Engineer: The target is 3-deoxy-manno-octulosonate cytidylyltransferase from Clostridia, or part of it: MKIIGVIPARYSSSRLPGKPLADIFGKPMIWRVYQQVSQVKSFDEIYVATDDDRIEAVCKQYHMPVLMTGRDTPNHIHRVVVSNSL

The starting binder is a nanobody: QVQLVESGGGLVQAEGSLRLSCLVSGDDISLNLMGWYRQAPGKQREFVARIAYNGNTVYADSVRGRFTISKDNSKKTLYLQMGSLQPEDTAVYYCRLFSYPGYWGQGTQVTVSS

The two are predicted to dock like this:
């Protein structure tokens, strides 16, 4: 069974706009989360899911696979585990 | 352009060892998650091992204790040391560079005879 780890990231959350891109010791927060999620052996694939071009650009810069919600609408049924964006 | 070229596959007897290499050209790999996947005839491609930028590793249960993934950032090369090989390890092995867009190598054949 293929299990996909998905890290949801939105720029305009109600608590802290831009939080996924906040600097954590020289790297974006979303990159730190991605590194933690990458340690989960059950994930065959790992993606950041976002609708924001700024987050997409950071994913490109930091080599994180990204699904653009609203443009990359996966309609296939996958077993998906959603990680918190910390 | 980024290209991944696997090498080191071949025919080996059961309980034997092989070392696979994956040379990356066209970009730095120091921050990338990288991994090995494999595909046996008639099966879907499956995860084998993954290595993070800091050297932390994750292994599929079927290879844990027998395979070792490593990465040399200065040589832009990913390795898979395969020991205690069994016929069930027979597959095409693919290198993966996690990026946007993502990249795969062409694959290298590993055949383990009984």
């Amino acid at each position: 069974m293929k299990i996909i780890g998905v890290i949801p990231a939105r720029y305009s959350s109600s608590r802290l706009p831009g939080k996924p891109l906040a600097d954590i010791f020289g790297k974006p927060m979303i990159w730190r989360v991605y590194q933690q999620v990458s340690q989960v052996k059950s994930f065959d694939e790992i993606y950041v899911a976002t609708d924001d071009d700024r987050i997409e650009a950071v994913c490109k810069q930091y080599h994180m696979p990204v699904l653009m919600t609203g443009r990359d609408t996966p309609n296939h049924i996958h077993r998906v585990v959603v990680s918190n964006s910390l | 352009q980024v290209q991944l070229v696997e090498s080191g596959g071949g025919l080996v007897q059961a309980e034997g060892s092989l070392r696979l290499s994956c040379l990356v050209s066209g970009d730095d790999i120091s921050l990338n998650l990288m991994g090995w996947y494999r595909q046996a005839p008639g099966k879907q491609r499956e995860f084998v091992a993954r290595i993070a930028y800091n050297g932390n590793t994750v292994y599929a249960d079927s290879v844990r204790g027998r395979f070792t993934i490593s990465k040399d950032n200065s040589k832009k090369t990913l390795y898979l040391q395969m020991g205690s090989l069994q016929p069930e390890d027979t597959a095409v092995y693919y290198c993966r560079l996690f990026s946007y867009p993502g990249y795969w190598g062409q694959g290298t054949q590993v055949t383990v005879s009984s």

How does it sit?

Analyst: All structures and outcomes here are computed, not measured. Numbering runs sequentially along each chain, without an antibody scheme. CDR2 lies against the target's helical W31, Q35 and Q39 and the following loop, with CDR1 alongside. CDR3 reaches target E56, H63 and P65, while framework Y37 meets target D44 and CDR3's R96 meets target E45.

Engineer: Round one is S99->I in CDR3, where serine hydrogen-bonds to target H63. Is it predicted to enhance affinity, reduce it or neither?

Analyst: Reduce it, so the starting design remains the incumbent. No reliable pose emerges, possibly because isoleucine cannot supply that bond.

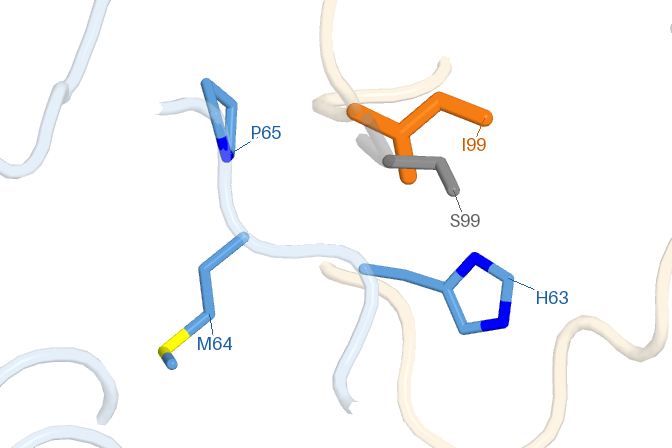
S99->I near target H63 and P65, with the old side chain gray, the new one orange and target residues blue. Only one of the repeated predictions is pictured each time, with dashes for its possible hydrogen bonds; a bond that most other predictions lack is treated as absent in the text.

Engineer: Next is A52->Q + Y53->F + S99->D. In CDR2, A52 grazes target Q35 and S38, and Y53 rests on target W31 and Q35; binder S99 bonds to target H63. Briefly, the effect on binding?

Analyst: A predicted improvement, and all three carry forward. Q52 hydrogen-bonds to target S38, Q39 and the Q35 backbone, while F53 and D99 keep their predecessors' contacts. Binder L31 loses target K27. Glutamine's polar reach may help, but this round cannot apportion credit.

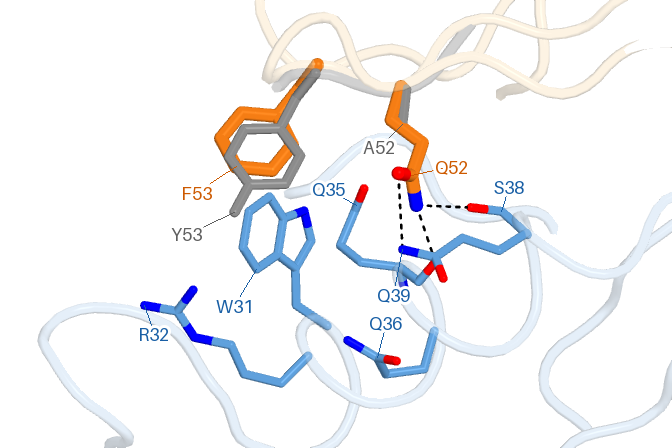
A52->Q + Y53->F near target W31, Q35, S38 and Q39.

Engineer: R50->I changes a CDR2 arginine that hydrogen-bonds to the target backbone at S38, V40 and F43. Would skipping it mean missing a better binder?

Analyst: No, predicted binding declines sharply, with no dependable pose. Arginine probably anchors exposed backbone carbonyls, which a hydrocarbon side chain cannot do.

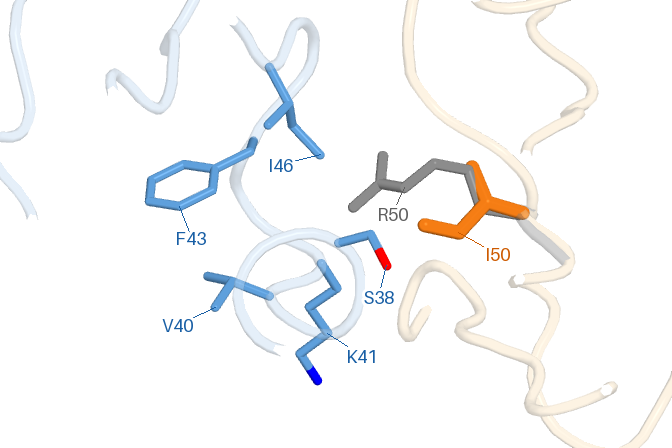
R50->I overlaid on the earlier pose, near target S38, V40 and F43.

Engineer: In CDR3, F98 packs against target P65, D99 bonds to target H63, and Y100 bonds to target E56 while lying against K60 and V66. Does binding survive F98->I + D99->V + Y100->R intact?

Analyst: No, it is predicted to weaken greatly, and placement is uncertain. Losing aromatic surface and losing hydrogen bonds could both contribute.

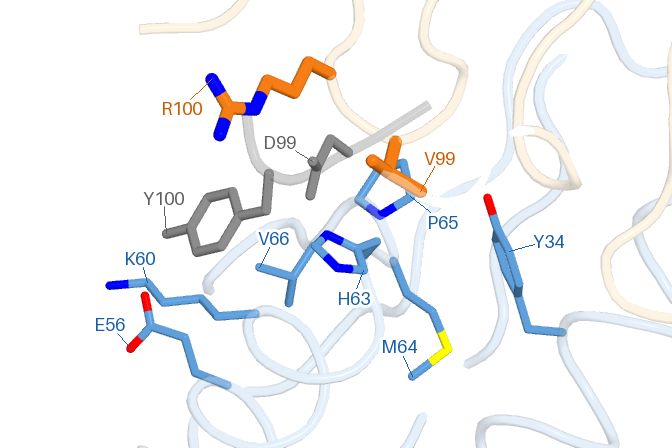
D99->V + Y100->R overlaid on the earlier pose, near target E56, K60 and H63.

Engineer: Does Q52->L, replacing the amide bonded to target Q35, S38 and Q39, leave affinity intact?

Analyst: No, modelled affinity drops, without a trustworthy pose. Leucine is similar in size, so this patch of helix probably prefers a hydrogen-bonding partner.

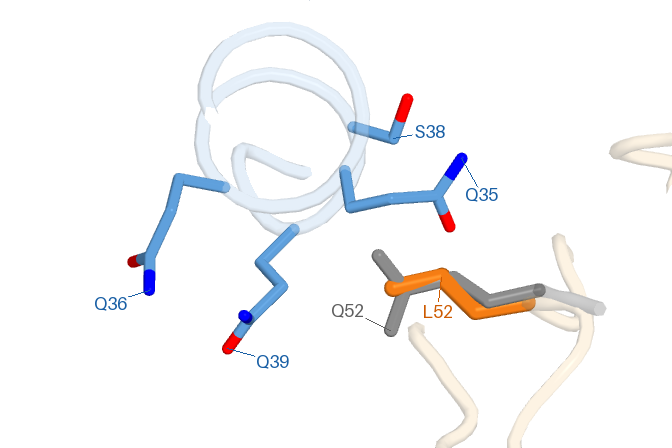
Q52->L near target Q35, S38 and Q39.

Engineer: Categorise Y100->R alone, replacing the ring against target E56, K60 and V66: enhancing, reducing or neutral?

Analyst: Strongly affinity-reducing in the prediction, with no settled pose. Arginine could in principle pair with target E56, but it may be repelled by K60 and miss the ring's packing.

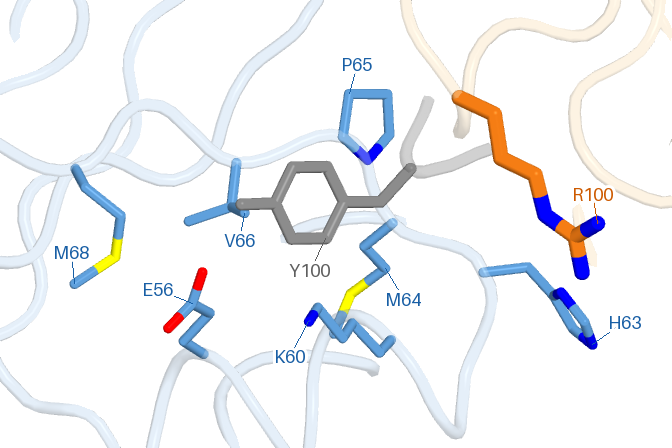
Y100->R overlaid on the earlier pose, near target E56, K60 and V66.

Engineer: R50->K puts lysine where arginine holds the target's S38, V40 and F43 backbone. In brief, what happens to binding?

Analyst: It is predicted to suffer badly, and the pose is unresolved. Positive charge alone seems insufficient: arginine's flat guanidinium spreads hydrogen-bond donors more widely than lysine's amine.

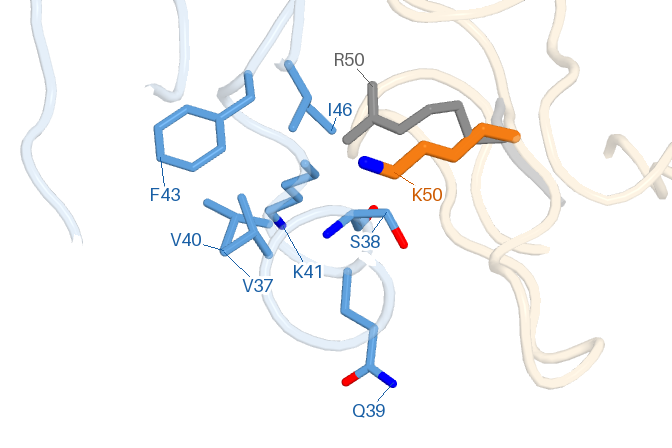
R50->K overlaid on the earlier pose, near target S38, V40 and F43.

Engineer: Now L33->T + Q52->L + V58->Y. CDR1's L33 touches target Y34 and S38, Q52 bonds to that helix, and CDR2's V58 touches target Q39 and K41. Would dropping this cost me a better binder?

Analyst: No, computed binding falls steeply and no clear pose appears. Q52->L is already unfavorable alone; the other edits cannot be judged separately.

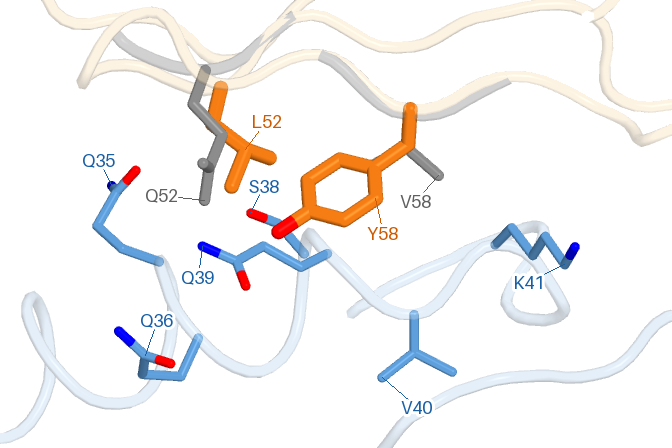
Q52->L + V58->Y overlaid on the earlier pose, near target Q35, Q39 and K41.

Engineer: R50 holds the target backbone, CDR2's N56 brushes target Q39, and R96 forms a salt bridge with target E45. Does binding withstand R50->Y + N56->D + R96->S?

Analyst: No, it is expected to be far weaker, and its contacts cannot be placed. Losing R50 might suffice, though removing the salt bridge could add to it.

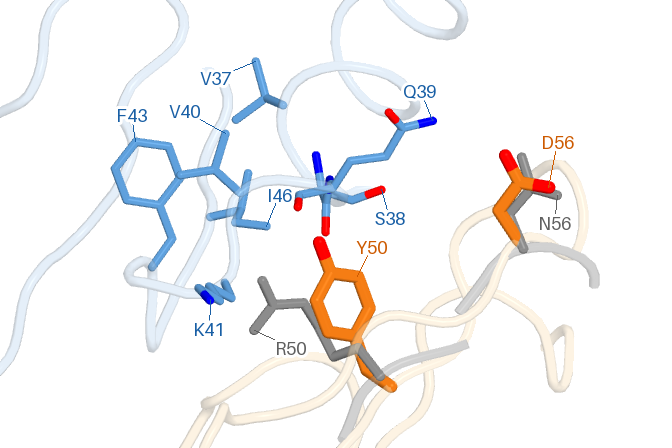
R50->Y + N56->D overlaid on the earlier pose, near target S38, Q39 and F43.

Engineer: Does D99->G + Y100->P preserve affinity? The old side chains bond to target H63 and E56, respectively.

Analyst: No, predicted affinity drops heavily, with no convincing pose. Both bonding groups disappear, and flexible glycine beside constrained proline may reshape CDR3.

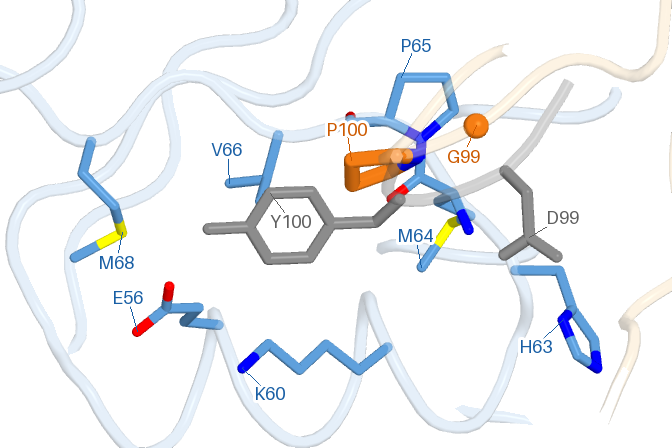
D99->G + Y100->P overlaid on the earlier pose, near target E56, K60 and H63.

Engineer: How would you categorise Y59->W, at a CDR2 position that only skims target K41?

Analyst: Affinity-enhancing, as modelled, so W59 joins the incumbent. Tryptophan also only skims target K41, and the contacts don't explain the gain.

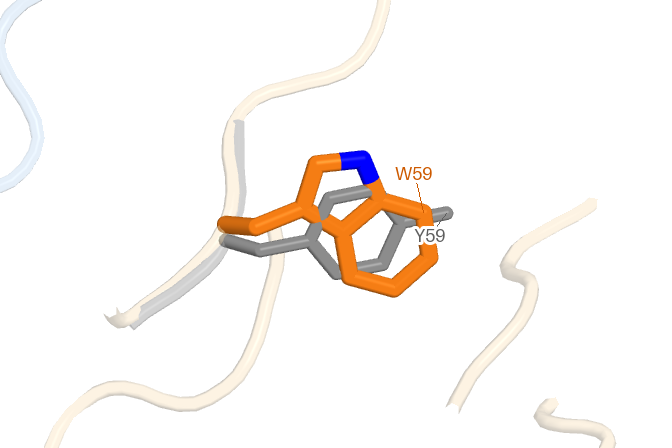
Y59->W, with no target residue close enough to draw.

Engineer: D99->S restores the starting serine where aspartate bonds to target H63. Briefly, its effect on binding?

Analyst: A large predicted loss, with no reliable pose, so D99 stays. Serine also bonds to target H63 in the starting design, which suggests that aspartate's charge or geometry matters.

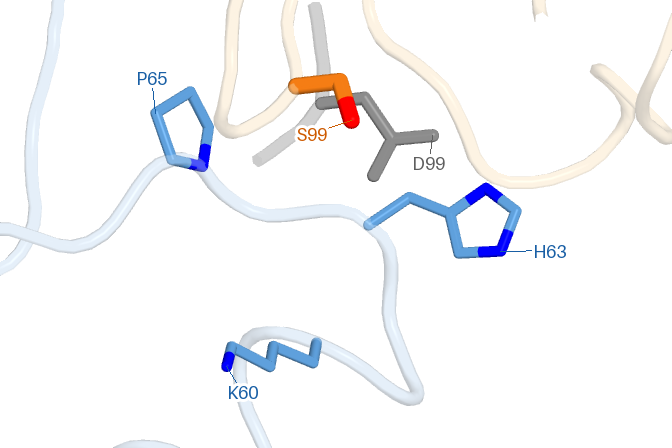
D99->S near target K60, H63 and P65.

Engineer: In CDR1, L31 leans on target Y62, and L33 on target Y34 and S38. Would dropping L31->M + L33->N mean missing a better binder?

Analyst: Yes, predicted binding improves greatly, and both edits join the incumbent. N33 hydrogen-bonds to target Q35, while M31 lightly brushes target K27, W31 and H63. Binder F47 now meets target D44, and R50 meets target I46. Q52 trades its bonds to target S38 and Q39 for packing against S38. Asparagine's small amide may let the binder settle differently along the helix, though this round does not separate the two edits.

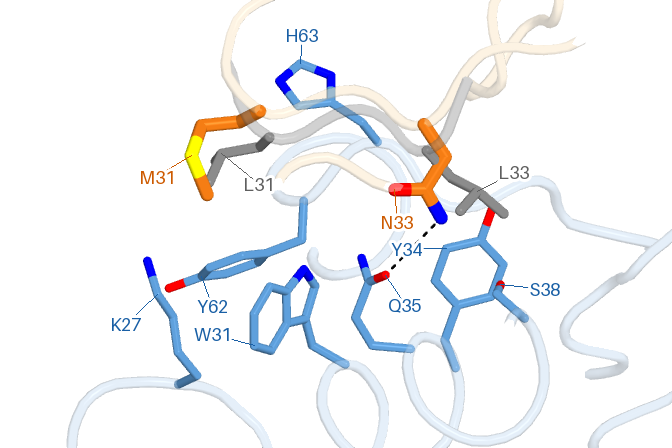
L31->M + L33->N near target W31, Y34, Q35 and Y62.

Engineer: Does binding survive N33->E, replacing the asparagine bonded to target Q35?

Analyst: No, modelled binding weakens greatly, leaving the pose uncertain. Glutamate may be too long, or its charge too costly to bury.

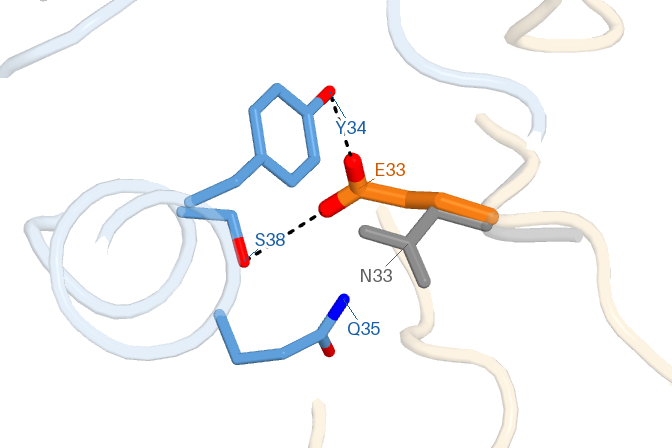
N33->E near target Y34, Q35 and S38.

Engineer: Q52 now bonds to target Q35 and rests on S38; CDR3's G102 has no lasting target contact. Does Q52->G + G102->E leave affinity intact?

Analyst: No, predicted affinity plunges, without a clear pose. Losing glutamine's bonds is a plausible cause, but E102 may contribute.

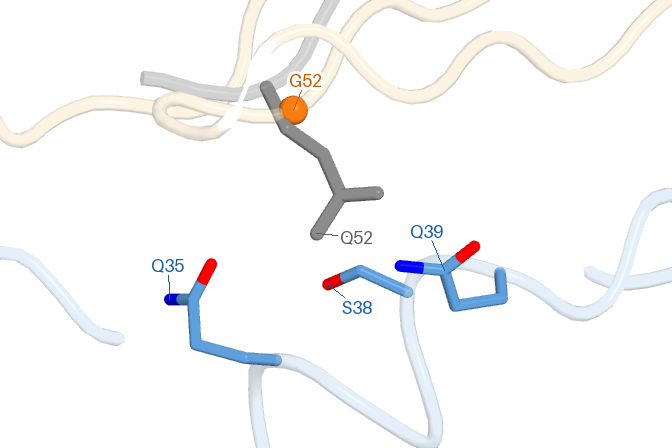
Q52->G near target Q35, S38 and Q39.

Engineer: Categorise N33->L, exchanging the partner of target Q35 for the original leucine.

Analyst: Strongly affinity-reducing, as computed. Leucine returns to target Y34 and S38, and the Q35 bond vanishes. Binder F47 shifts from target D44 to K41, R50 loses target I46, and Q52 regains its bond to target S38. Since M31 remains, this supports N33 as a major source of the earlier gain.

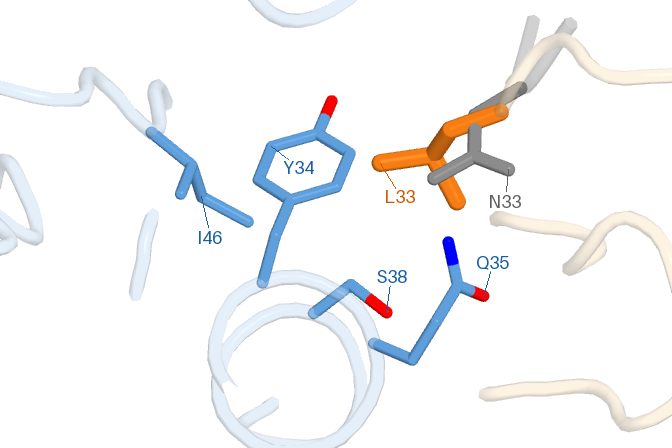
N33->L near target Y34, Q35 and S38.

Engineer: N33 and Q52 bond to target Q35, and F98 lies on target P65. Briefly, N33->S + Q52->L + F98->L and binding?

Analyst: Severely impaired in the prediction, with no dependable placement. Removing both amides probably hurts, though no edit is isolated here.

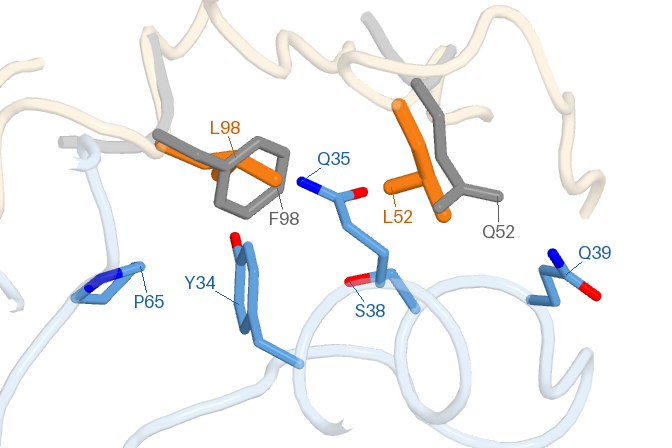
Q52->L + F98->L overlaid on the earlier pose, near target Q35, S38 and P65.

Engineer: Which design comes out best?

Analyst: The one carrying L31->M + L33->N + A52->Q + Y53->F + Y59->W + S99->D. It is predicted to bind far better than the start, with moderate confidence in its interface: QVQLVESGGGLVQAEGSLRLSCLVSGDDISMNNMGWYRQAPGKQREFVARIQFNGNTVWADSVRGRFTISKDNSKKTLYLQMGSLQPEDTAVYYCRLFDYPGYWGQGTQVTVSS

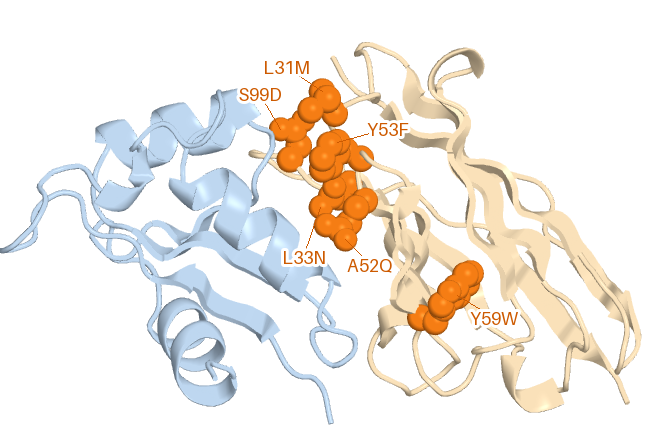
The final complex, target pale blue and binder pale orange, with changed side chains as orange spheres.

Engineer: What does this target want from a binder?

Analyst: The predictions favor precisely shaped polar side chains: arginine at binder position 50 for the target's S38, V40 and F43 backbone, asparagine at 33 and glutamine at 52 for target Q35, aspartate at 99 for target H63, and tyrosine at 100 for target E56, K60 and V66. Binder F53, V58 and F98 supply packing and R96 pairs with target E45, though their separate contributions are untested. W59 is favored for unclear reasons.

The predictions argue against isoleucine or even lysine at 50, leucine or glutamate at 33, leucine at 52, serine or isoleucine at 99, and arginine at 100.